Point mutations in a minibinder against a GntR family regulator

A phenylalanine on one of the target's helices was the most distinctive residue of the binding site, which also included leucines, valines and several charged side chains. The target was a DNA-binding GntR family transcriptional regulator from Mycobacteriales, and the binder was a helical minibinder of 64 residues. All structures and outcomes described here were predicted by computation, and none was measured in an experiment.

Target sequence: MTYSAADRVFDEVKELILTCELPGGELISEGEIAQRCEVSRTPVREAFLRLSAEGWMKLYPKRGALIVPIGEQEARDVVDARVVVESHAATSVVGSSAALADLVDRLEQNLAAHRATDPADAAQFARLDAQFHQLIVGAGDNALLGDFYVSLGERQRRMTAARLGRGHSVVDVIFDDHEALAKVLADGDADGFARLLVAHLHRVHG

Starting binder sequence: MSFEEKADRLAELTADYAMEKYGVTAEEAEEIKREALEELRRAGDESEVDFVLAYFRLARERRE

In silico complex, binder last:
Amino acid sequence: MTYSAADRVFDEVKELILTCELPGGELISEGEIAQRCEVSRTPVREAFLRLSAEGWMKLYPKRGALIVPIGEQEARDVVDARVVVESHAATSVVGSSAALADLVDRLEQNLAAHRATDPADAAQFARLDAQFHQLIVGAGDNALLGDFYVSLGERQRRMTAARLGRGHSVVDVIFDDHEALAKVLADGDADGFARLLVAHLHRVHG
Amino acid sequence: MSFEEKADRLAELTADYAMEKYGVTAEEAEEIKREALEELRRAGDESEVDFVLAYFRLARERRE
């Protein structure tokens, strides 16, 4: 498969949406994106069609693309889906001492990266937040759930970026919660993980 | 694995949680799965995320 201009535009615009640099409710044009990405309008139109099919945009002929806002209802459903998938993964990983040890090491690396991140870099904090949870799901050794979480994780990453825009103090809350989650996993306590996960998600996104 | 097969597996995974949180019965969980699949089919949507989000929305709506 060849990486096309439309693929590049899709990736770049999606990144702007996930970081909230293109916030929900903003109307953008094909021309603006064509100029920004230094391409013709044809690959932009193709990319917009794909972004719309994934639910990130609503397309209005001759007016442009509306960035779909994060709905309150969708946010609640994403939290529910995360509780299910991440708790299931935690139960699976604690049943394998090798997988658990490897996961805990990777989570500690993630926490170190979080601590070292420039306090102003909201996009990096949202990426690290998403990575933390993706590591847990991936360690559960379930290809269906791993693949599913790639897409769910995009919704989560955008939600975290939006939350950071409302107040940067949540960065410390996320760090403290992630530290606690990693610790209960290291102790092999999947039930404790599930309880702390619910509390964490409600504290950050609730 | 087809989209419908993936949806079946994801719904199976979520059924216990939906029954506990939203009070749906096992029969209702099966109906919710079918309704979510039909909703996505009508929209031409084969996103697993959209299926799971529709599933939870429908589960909640049955209790309200």

The starting binder met the target through its first and third helices. These lay against nonpolar target residues, including V84, L144, L145 and F148, and formed salt bridges with the target's D77, D80 and R155. Each step made one mutation in the best design so far.

The first step, Y22R, replaced a tyrosine in the binder's first helix that formed a hydrogen bond with target D80. Once it was made, the binder was predicted to grip the target far more loosely than the starting design. No reliable binding pose emerged. Although arginine can pair with aspartate, its flexible, charged chain may have been a poor substitute for an aromatic ring.

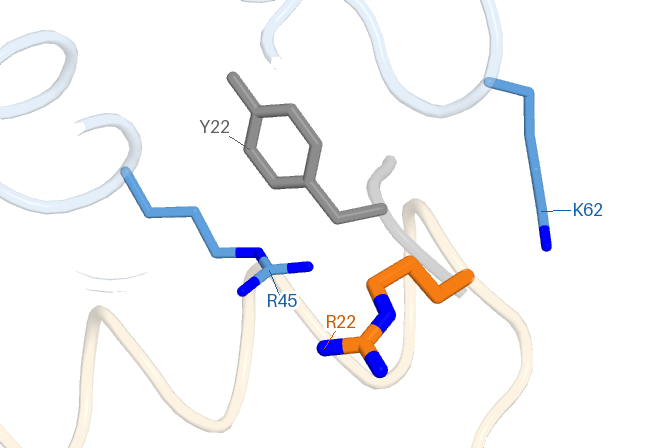
Y22R near target R45 and K62, with the previous binder laid onto the new pose, the old side chain in gray, the new one in orange and target residues in blue. Each close-up shows one of several predicted models, with close polar atoms joined by dashes; the text goes by what most predictions agree on, which may be fewer bonds.

L53R changed a third-helix leucine that rested against target D77 and V78. Judged against the starting design, it conferred diminished predicted binding. The arginine formed a salt bridge with D77 and touched target E74, but no longer reached V78, while binder R60 ceased to lie close to the like-charged target R76. These apparently favorable charge effects probably did not repay the lost nonpolar packing.

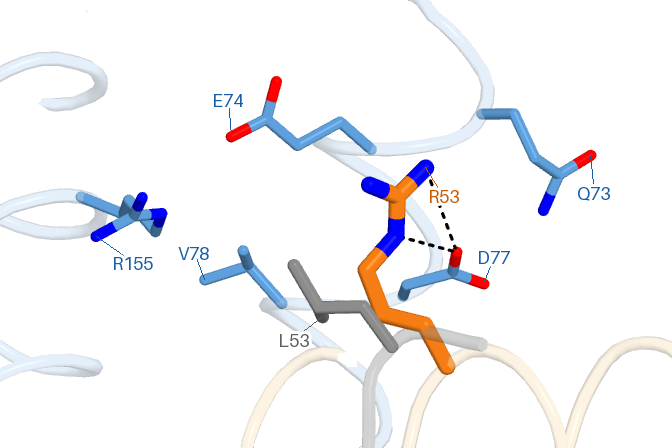
L53R with target Q73, E74, D77, V78 and R155.

L10D placed an aspartate in the first helix, where leucine had contacted target L144 and F148. Carrying it, the modelled complex appeared much less stable than the starting one. The binder could not be placed with confidence, plausibly because burying a carboxylate against nonpolar side chains is costly.

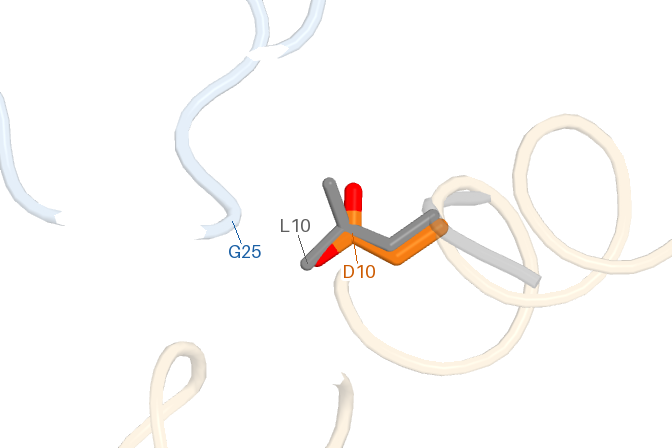
L10D near target G25, with the previous binder laid onto the new pose.

V52Y enlarged a third-helix valine that sat against target F148. The variant showed a loss of predicted affinity relative to the starting design. Its pose was uncertain, but one likely explanation was that tyrosine needed more room than the space beside F148 allowed.

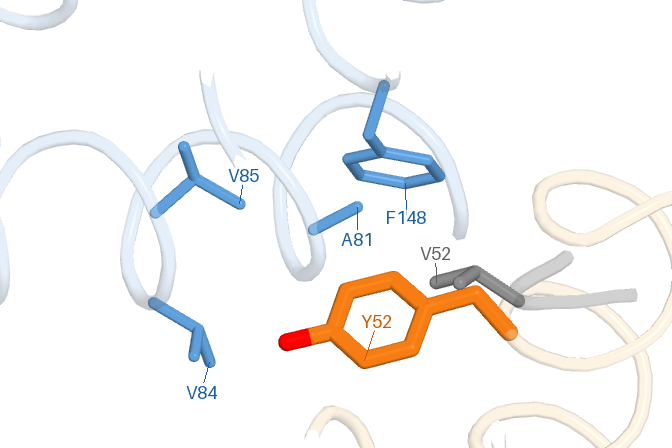
V52Y with target A81, V84, V85 and F148.

F56Y added a hydroxyl to the third-helix ring that lay across target D77, D80 and A81. In the prediction, this rendered the binder far less sticky toward the target than the starting design. No dependable contacts could be assigned. The ring may have fitted too closely to accommodate an extra polar group.

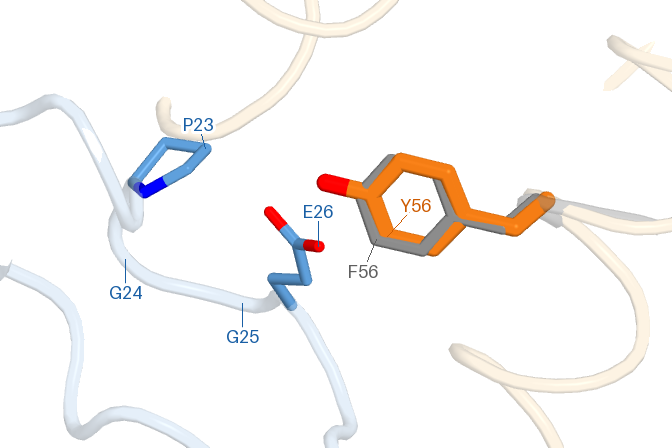
F56Y near target P23, G24, G25 and E26, with the previous binder laid onto the new pose.

L10S put a small, neutral serine in place of the leucine that touched target L144 and F148. Predicted affinity was diminished versus the starting design. The pose was again unresolved, although the penalty was smaller than with aspartate. This suggested that losing the leucine was harmful in itself, even without an added charge.

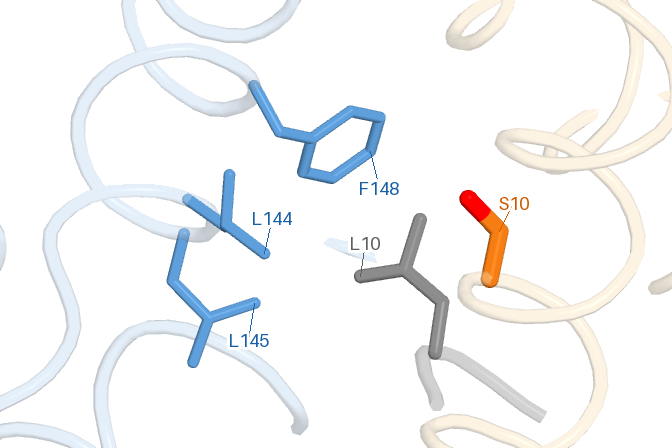
L10S with target L144, L145 and F148.

F56N exchanged the ring over target D77, D80 and A81 for a short amide. With this mutation, the binder was expected to hold the target much more loosely than the starting design. The prediction gave no trustworthy arrangement of the two chains. Asparagine presumably lacked the broad nonpolar face needed to cover this part of the target helix.

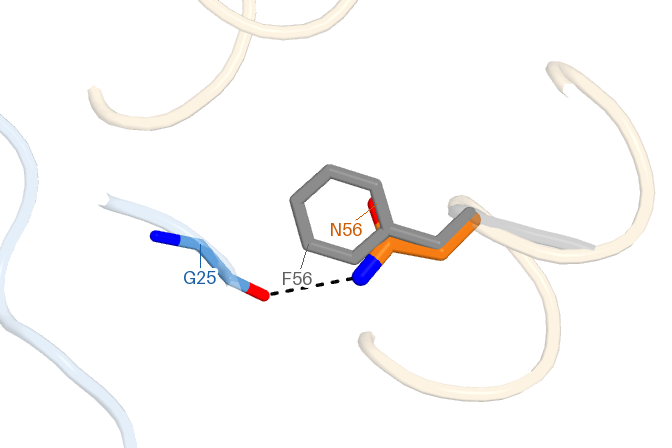
F56N near target G25, with the previous binder laid onto the new pose.

F56R introduced a positive charge at the same position, where phenylalanine had touched the acidic target residues D77 and D80. Compared with the starting design, it conferred greatly diminished computed binding. The binder's placement remained uncertain. Together with the tyrosine and asparagine results, this implied that the position favored a wholly nonpolar side chain despite its acidic neighbors.

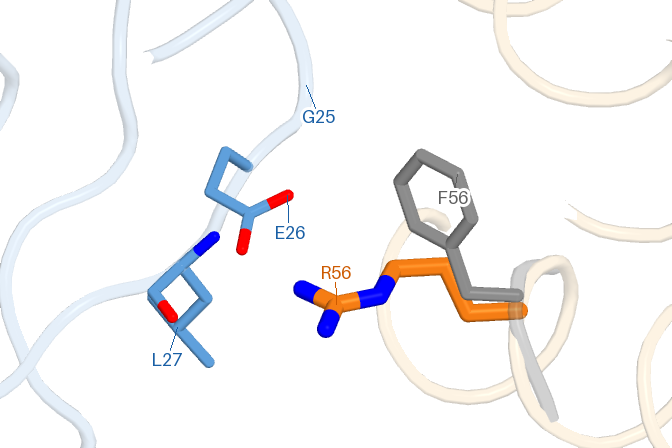
F56R near target G25, E26 and L27, with the previous binder laid onto the new pose.

E48L replaced a third-helix glutamate that leaned on target F148. With leucine there, the modelled complex appeared far more stable than the starting one, and the mutation was carried forward. The leucine also contacted F148, while binder L10 lost its contact with target L144. The gain therefore seemed to come from better-matched chemistry, with a hydrocarbon replacing a charged side chain beside the aromatic ring.

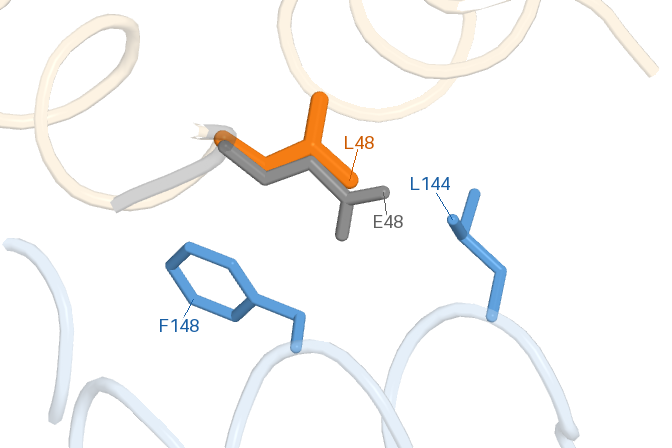
E48L with target L144 and F148.

T14S removed a methyl group from a first-helix threonine that, in the E48L design, only grazed target V84. The variant gained predicted affinity and became the best design so far. Serine touched V84 just as lightly, but binder F56 now reached V84 and binder M1 met target L144. A small shift in how the helices settled may have been responsible, since the serine's own contacts did not explain the gain.

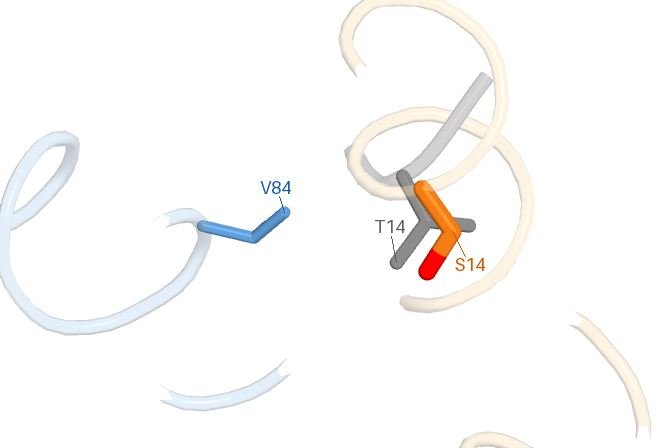
T14S with target V84.

Y17K replaced a first-helix tyrosine that hydrogen-bonded to target D80 and lay along D80, V83 and V84. It was predicted to leave the binder much less sticky toward the target than the best design so far. Lysine kept only the V84 contact and made no salt bridge with D80. Binder K21 gained packing against D80, but binder Y22 lost its own, and binder F56 withdrew from V84. The tyrosine probably both covered the target helix and supported its neighbors.

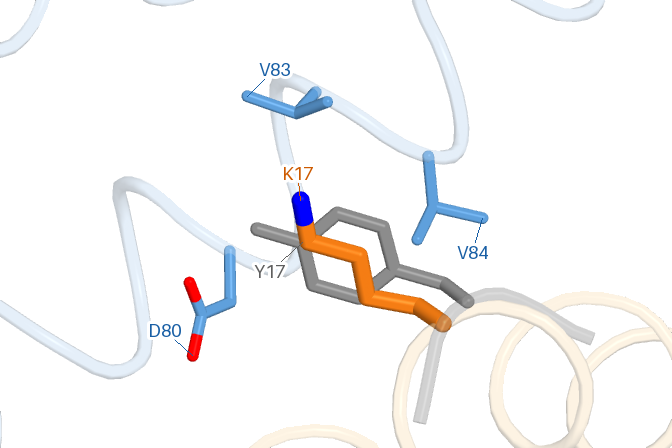
Y17K with target D80, V83 and V84.

L10N substituted an amide of similar size for the leucine, which at this stage rested on target F148. Computed affinity fell sharply versus the best design so far. As with aspartate and serine, no convincing pose was found. That all three polar residues fared poorly pointed to a need for hydrophobic character here.

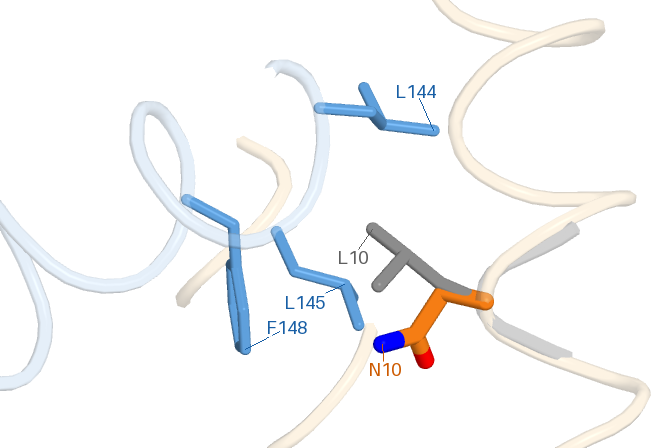
L10N with target L144, L145 and F148.

Y22F removed the hydroxyl from a tyrosine that now both hydrogen-bonded to target D80 and pressed against it. After this change, the binder was predicted to grip the target about as tightly as the best design so far, and the mutation was not adopted. Phenylalanine made only glancing contact with D80. The hydrogen bond thus seemed dispensable, and the earlier loss with arginine more likely reflected the missing ring or the added charge.

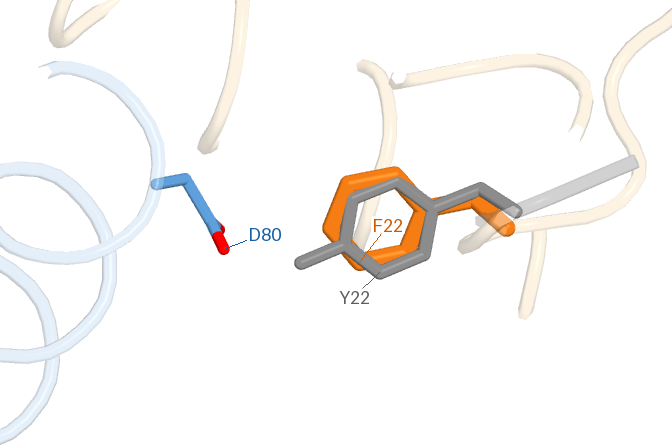
Y22F with target D80.

V49A shortened a third-helix valine nestled among target F148, S151 and L152. Set against the best design so far, it conferred much weaker predicted binding. The resulting pose was too uncertain to interpret, but alanine probably left unfilled a space that the branched valine had occupied.

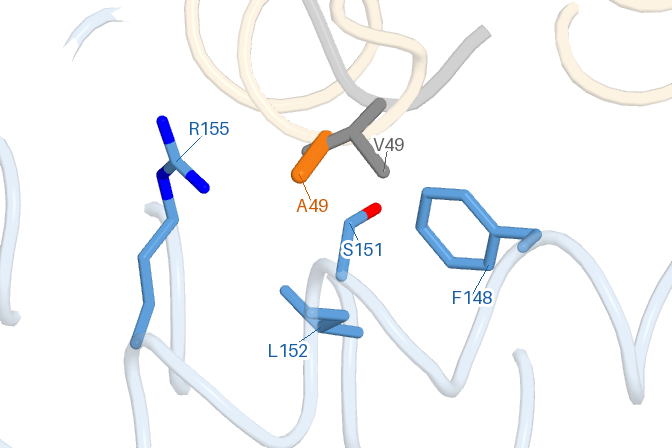
V49A with target F148, S151, L152 and R155.

S47L altered a serine in the loop before the third helix, which had no consistent contact with the target. Carrying it, the modelled complex appeared more stable than the best design so far, and the mutation was kept. The leucine lay against target E54, and binder L13 gained a contact with target V84. The larger side chain probably extended the interface, perhaps by covering the nonpolar stem of the glutamate.

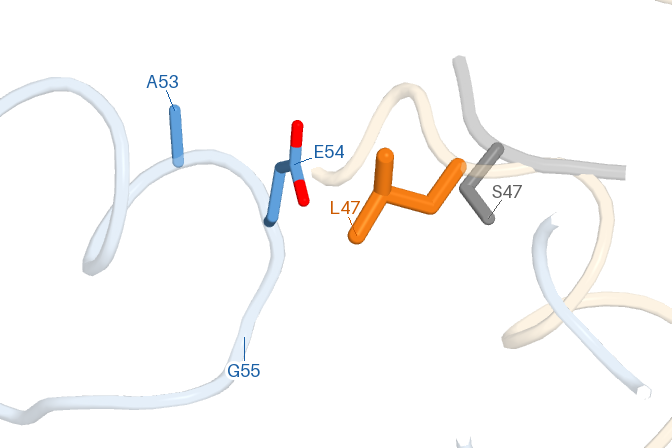
S47L with target A53, E54 and G55.

The best design overall combined T14S, S47L and E48L. It was predicted to bind far better than the starting design, and its interface was modelled with confidence.

Final binder sequence: MSFEEKADRLAELSADYAMEKYGVTAEEAEEIKREALEELRRAGDELLVDFVLAYFRLARERRE

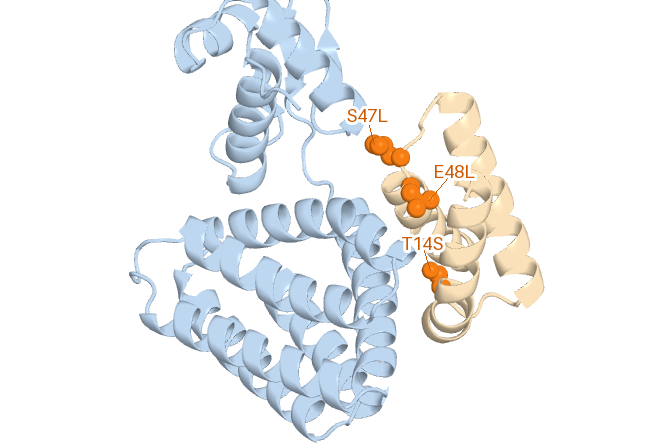
The final complex, with the target in pale blue, the binder in pale orange and the side chains that differ from the start as orange spheres.

Taken together, the predictions favored a binder that surrounded target F148 with nonpolar side chains of suitable size: leucine at binder positions 10 and 48, and valine at 49 and 52. Polar residues at 10, glutamate at 48, the smaller alanine at 49 and the bulkier tyrosine at 52 were all disfavored. Along the target helix from D77 to V84, they favored a binder with tyrosine at 17, leucine at 53, phenylalanine at 56 and either tyrosine or phenylalanine at 22. Position 56 did not tolerate even an added hydroxyl. Serine at 14 and a loop leucine at 47, reaching target E54, brought further predicted gains.

The final model retained salt bridges from binder K21, D50 and R60 to target D80, R155 and D77, respectively. Trading a packing residue for another positive charge near the target's aspartates, however, lowered predicted binding at binder positions 17, 22, 53 and 56. Even on this acidic stretch, the predictions favored keeping well-fitted rings and aliphatic side chains.